# Reading a minibinder interface on an HPt domain

A lone arginine supplies the only positive charge in this binding site, a helical surface that otherwise mixes leucine-rich patches with polar and acidic side chains. The target is an HPt domain-containing protein from Pseudomonadaceae, and the binder is a helical minibinder of 63 residues. None of these binders was made or assayed, so all structures and binding effects are predictions.

Target sequence: MPVTLPDLDQEVQANLRELMQDDFALLLATFRSDAQQRLHLMSYCLDCQDWEGFRQQAHSFKGSCGNIGARALEQSCLAAELAGQQADGDRAKQALADMRRCFQRLQPLLSP

Starting binder: MSFRELFAFLVLRTLKRHIKAAKNPEIKKAFQDTLAYVNGRPELSPEEKAGAILKVLVAGMKQ

Predicted starting complex, target first:
């Protein structure tokens, strides 16, 4: 039972690379851009105590992370989603910080 | 276009390409059934549609 998940599931990445071929680089670039926008919006939601907005962004981003195999980031999205669901500002702040760290570690691993 | 929408679009395009190329009739039917499923379920999110499609594509790759 893993206490920490890998930053990137290499089997998922290998499958996507094979299936997507020339589109894989665009997929990764779009994921990066989307992730940055979501992290920014979630910070805004946190500051405004918009817990439903925070939860919705975490939920949607969790799905996107799962689709590309970003397992550690996916886990931090789940924590953020639960924090937003509970309107728990301290857990939401911690979860968002964790998401930023996971995303930072993930970035050099996303290779076309 | 958002990542959610782009991913779902690219995955769907990939499925359609594999339907055309599939030579094994059981695999081809599984791909066609998945296409019909996601097309018939507008309530599914882009991530849910993409997930269903990827699952059948990966299963087909392992045949």
């Amino acid at each position: 039972m893993p206490v920490t998940l890998p930053d990137l599931d290499q089997e998922v990445q290998a499958n996507l690379r094979e299936l997507m071929q020339d589109d894989f680089a665009l997929l990764l670039a779009t994921f990066r851009s989307d992730a940055q926008q979501r992290l920014h919006l979630m910070s805004y939601c946190l500051d405004c105590q918009d817990w439903e907005g925070f939860r919705q962004q975490a939920h949607s981003f969790k799905g996107s992370c799962g689709n590309i195999g970003a397992r550690a980031l996916e886990q931090s999205c789940l924590a953020a989603e639960l924090a937003g669901q509970q309107a728990d500002g301290d857990r939401a702040k911690q979860a968002l910080a964790d998401m930023r760290r996971c995303f930072q570690r993930l970035q050099p691993l996303l290779s076309p | 276009m958002s990542f959610r929408e782009l991913f779902a679009f690219l995955v769907l395009r990939t499925l359609k390409r594999h339907i055309k190329a599939a030579k094994n009739p059981e695999i081809k039917k599984a791909f066609q059934d998945t296409l019909a499923y996601v097309n018939g379920r507008p309530e599914l999110s882009p991530e849910e549609k993409a997930g269903a499609i990827l699952k059948v594509l990966v299963a087909g790759m392992k045949q």

Each round alters the running best, and its substitutions carry forward only if they improve on it. Substituted residues always belong to the binder.

## Round 1: V58K

V58, on binder helix 3, rests against target N15. With lysine there, predicted affinity is about the same. K58 only grazes N15, which suggests that the valine contact contributes little.

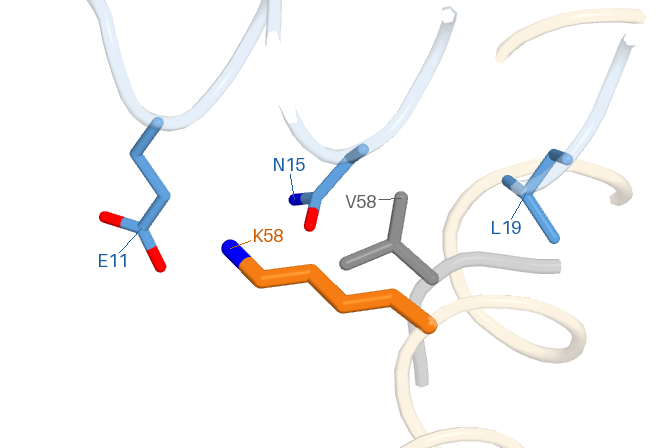
V58K near target E11, N15 and L19, with the old side chain gray, the new one orange and target residues blue. Throughout, dashed lines are the polar contacts of just the one model drawn; only those that persist from model to model count as bonds in the text.

## Round 2: R4E+L57F

R4, on helix 1, hydrogen-bonds to target S60 near the like-charged R38, while L57 touches target L19. The pair is predicted to destabilize the complex. E4 keeps the hydrogen bond and gains a salt bridge to R38, and F57 still meets L19, but binder R17, L54 and V58 lose contacts. The bulkier ring may disturb its neighbours, though neither substitution is tested alone.

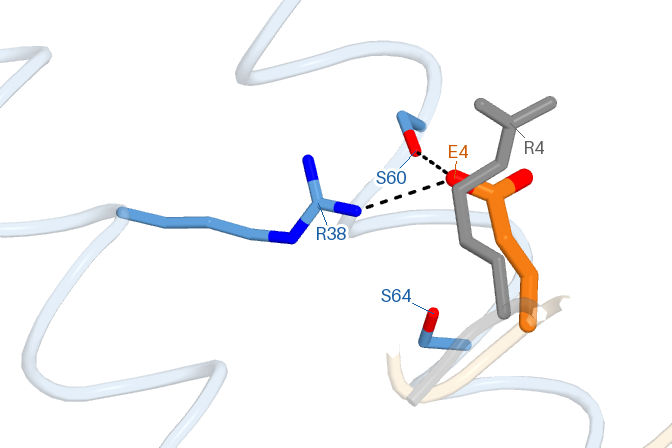
R4E beside target R38, S60 and S64.

## Round 3: L54S

L54, on helix 3, lies against target L16. Predicted affinity holds roughly steady. Serine scarcely reaches L16, so this hydrophobic contact seems dispensable. Elsewhere, binder E47 gains a backbone hydrogen bond to target N67, while binder R17 loses its bond to target L19.

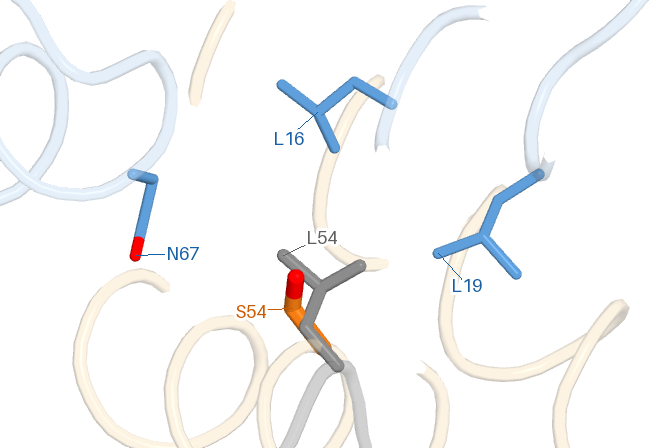
L54S with target L16, L19 and N67.

## Round 4: L54G

The same leucine, against target L16, now becomes glycine. Predicted affinity decreases. G54 has no lasting target contact, but since serine is tolerated with hardly any, the likelier cause is glycine's flexibility weakening helix 3.

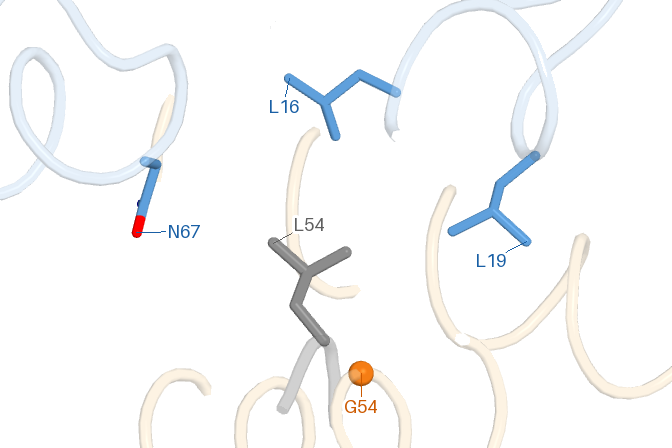
L54G with target L16, L19 and N67.

## Round 5: E47L+L57V

E47 hydrogen-bonds to target S60 and sits against G63, and L57 meets target L19. Together the substitutions are predicted to destabilize the complex greatly. V57 retains L19, whereas L47 loses both partners and merely brushes target N67. Leucine may suit this polar patch poorly, and valine, a weak helix former, may share the blame.

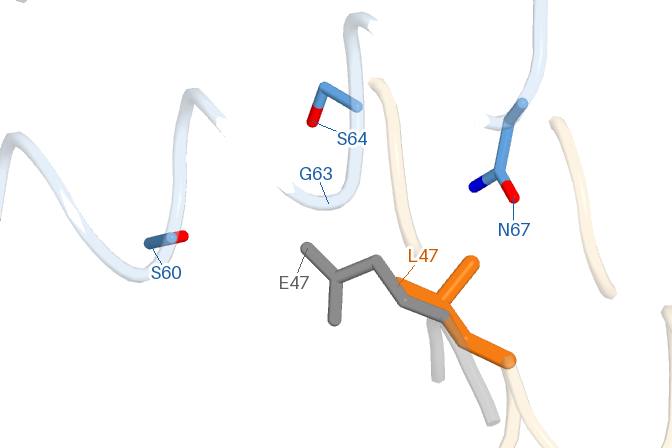
E47L among target S60, G63, S64 and N67.

## Round 6: T14S

T14, on helix 1, leans on target L19. Predicted affinity increases, and T14S enters the running best. S14 hydrogen-bonds to the L19 backbone, while binder F7 reaches target M20 and binder L10 reaches target L27. Removing threonine's methyl group probably lets the hydroxyl find its partner and the helix settle more closely.

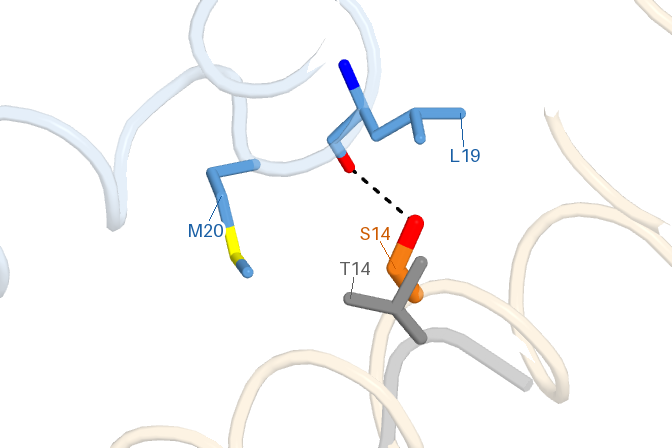
T14S beside target L19 and M20.

## Round 7: F7Y+V58W

F7 nestles among target L16, M20, L27 and N67, and V58 touches target N15. A large decrease in predicted affinity follows. Y7 loses L16, W58 only skims target N15 and L19, and binder V11 and M61 also give up contacts. An added hydroxyl in greasy surroundings or the bulk of tryptophan could each spoil the fit.

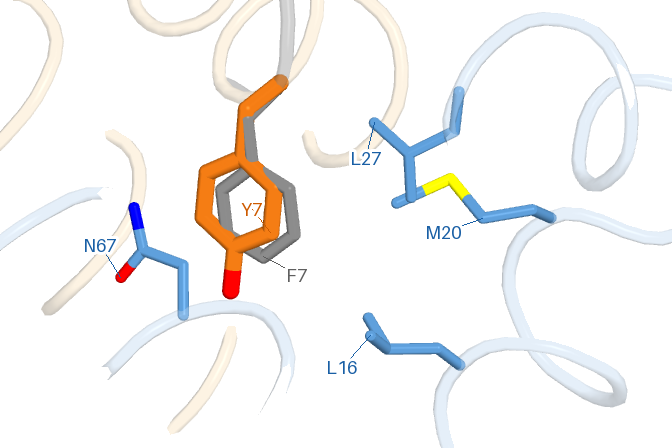
F7Y among target L16, M20, L27 and N67.

## Round 8: L12K+R17K

On helix 1, L12 has no persistent target contact, and R17 hydrogen-bonds to the backbone of target L19. The two lysines are predicted to stabilize the complex, and both carry forward. K17 forms a salt bridge with target D23, while K12 stays off the interface. Binder F3 also trades target L27, F31 and S64 for S33. The gain could reflect the charge pairing, a more favourable surface at position 12, or both.

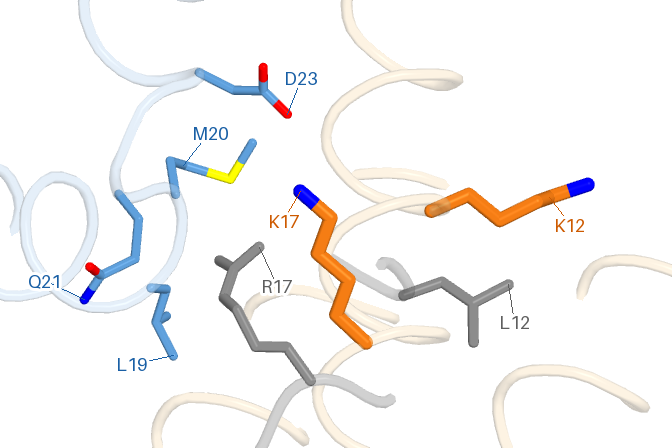
L12K+R17K with target L19, M20, Q21 and D23.

## Round 9: F7N+E47S

F7 now touches target L27, N67 and I68. E47 lies along target S60, G63 and S64, hydrogen-bonds to S60 and N67, and forms a salt bridge with R38 near the like-charged D34. Predicted affinity changes little. N7 keeps only L27, and S47 keeps G63 and the backbone bond to N67. A new salt bridge from binder R4 to target D34 may offset the losses.

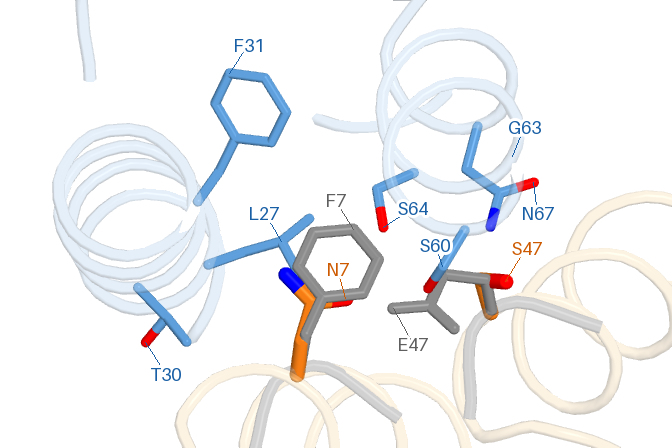
F7N+E47S with target L27, F31, S60, G63 and N67.

## Round 10: F7I+R13P

F7 contacts target L27, N67 and I68, and R13 forms a salt bridge with target D23. This combination decreases predicted affinity. Neither new residue holds a target contact, and the binder shifts position. Proline within a helix is a plausible cause, but its effect cannot be separated from losing the charge and the ring.

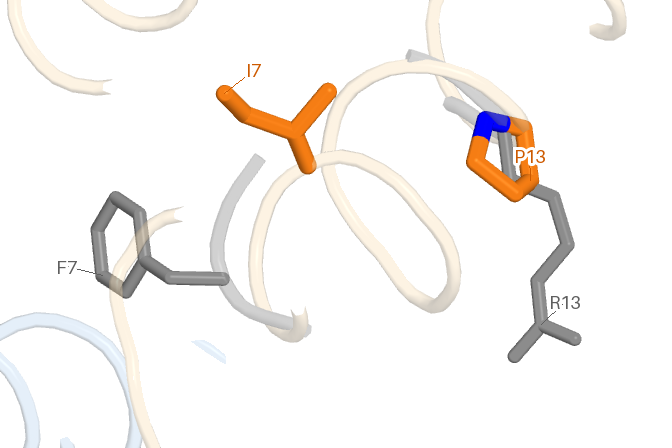
F7I+R13P, with the old binder laid onto the new pose.

## Round 11: F3N

F3, near the start of helix 1, lies over target T30, S33 and D34. Asparagine is predicted to stabilize the complex and joins the running best. N3 keeps S33 and D34 and hydrogen-bonds to target Q37, while binder F7 gains target F31. A large aromatic ring is probably a poor match for this polar surface.

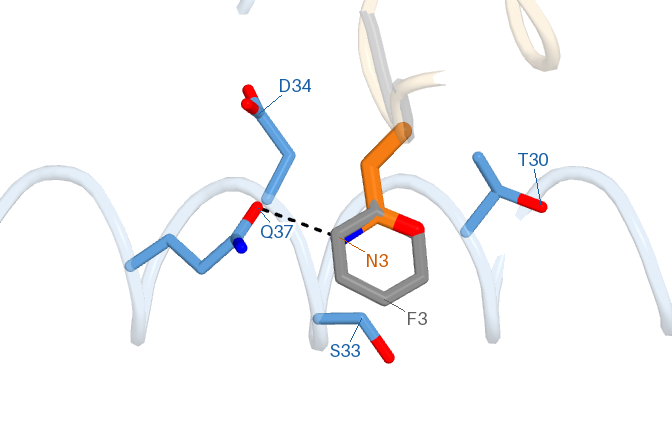
F3N beside target T30, S33, D34 and Q37.

## Round 12: N3P+G51A

N3 touches target S33 and D34 and bonds to Q37, while G51, on helix 3, grazes target N67. The predicted effect is about neutral. P3 meets the same partners without the hydrogen bond, and A51 remains marginal. Proline is often tolerated in a helix's first turn, which may apply here.

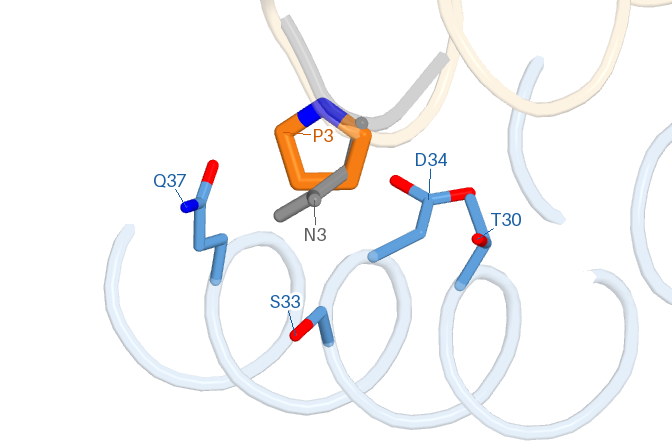
N3P beside target T30, S33, D34 and Q37.

## Round 13: N3K

Lysine replaces N3 at its seat by target S33, D34 and Q37. Predicted affinity stays about level. K3 lies across target T30, S33 and D34 without bonding to Q37, implying that this bond is not essential.

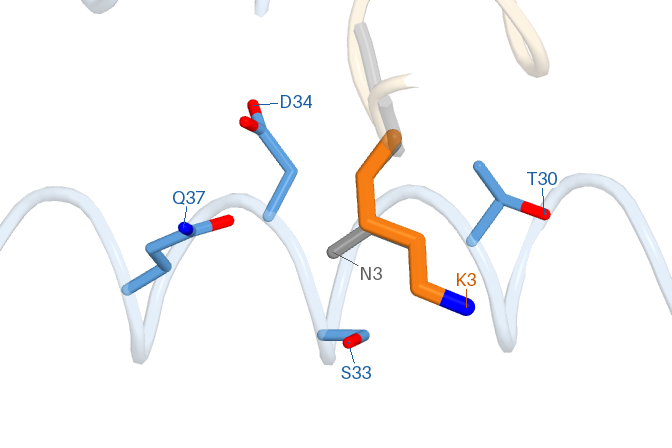
N3K beside target T30, S33, D34 and Q37.

## Round 14: N3D

The same asparagine, next to target S33, D34 and Q37, becomes aspartate. The complex is predicted to be about as stable as before. D3 hydrogen-bonds to S33 and Q37 and still touches D34. With either charge tolerated, the gain in round 11 more likely comes from removing phenylalanine.

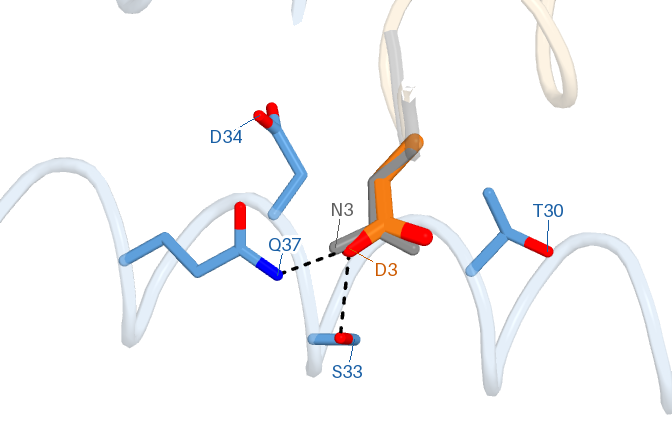
N3D beside target T30, S33, D34 and Q37.

## Round 15: G40A

G40, on helix 2, makes no regular contact with the target. Alanine leaves predicted affinity essentially unchanged. A40 is also away from the interface, so its methyl group presumably has nothing to engage.

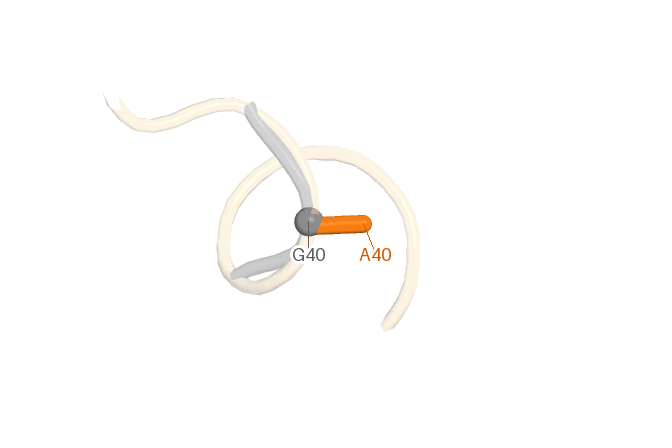
G40A, with no target residue close enough to draw.

## Round 16: L10I

L10, on helix 1, fits against target D23, L26 and L27. No clear change in predicted affinity results. I10 keeps these partners, and binder H18 gains a hydrogen bond to the backbone of target L19. The two isomers seem to fill the space similarly.

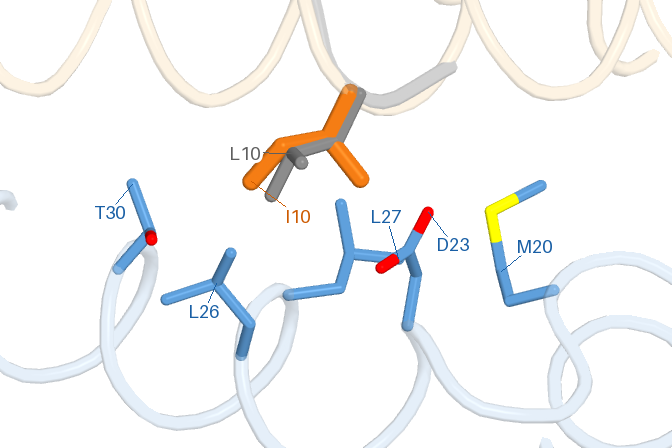
L10I among target M20, D23, L26, L27 and T30.

## Round 17: N3L+L10I

N3 engages target S33, D34 and Q37, and L10 meets target D23, L26 and L27. Predicted affinity again stays about the same. L3 loses the Q37 bond but keeps the other contacts, and binder I10 and H18 behave as in round 16. Position 3 apparently need not even be polar.

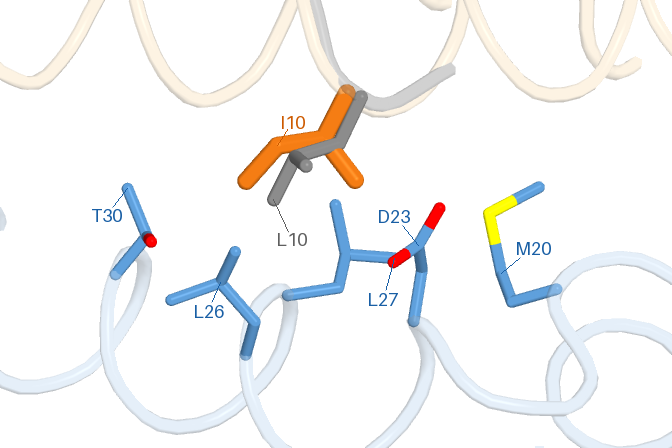
L10I in the paired variant, among target M20, D23, L26, L27 and T30.

## What this target wants from a binder

The best design overall: MSNRELFAFLVKRSLKKHIKAAKNPEIKKAFQDTLAYVNGRPELSPEEKAGAILKVLVAGMKQ

It carries F3N+L12K+T14S+R17K. Its predicted affinity is far higher than the starting binder's, and its interface is modelled with confidence.

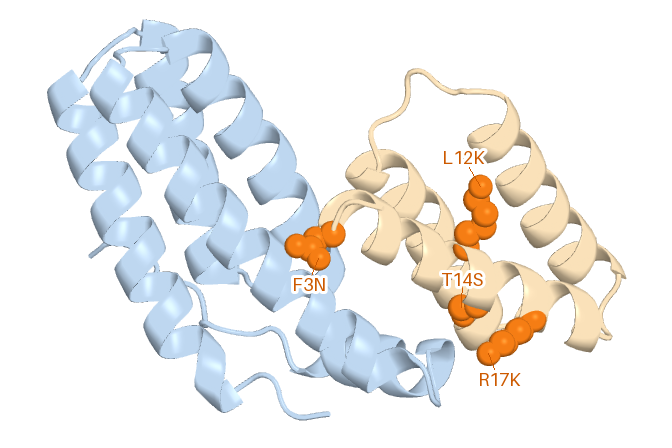
The final complex, with the target pale blue, the binder pale orange and side chains that differ from the start as orange spheres.

On binder helix 1, the predictions favor a non-aromatic residue at position 3, leucine or isoleucine at 10 against target L26 and L27, and serine at 14 to bond with the backbone of target L19. Binder F7 covers target L27, F31 and I68, and binder R13 pairs with target D23. Lysines at 12 and 17 are favored as a pair, although the K17 salt bridge does not persist in the final model.

On helix 3, binder E47 pairs with target R38, while binder L54, L57, V58 and M61 form a hydrophobic face over target N15, L16 and L19. Smaller polar residues are tolerated at 54, and at 7 and 47 together.

The predictions disfavor glycine at 54 and the pairs R4E+L57F and F7I+R13P, and most strongly E47L+L57V and F7Y+V58W. Pairs cannot assign individual blame, but the pattern suggests avoiding helix breakers in mid-helix, added bulk at close hydrophobic contacts, and a greasy side chain at binder position 47.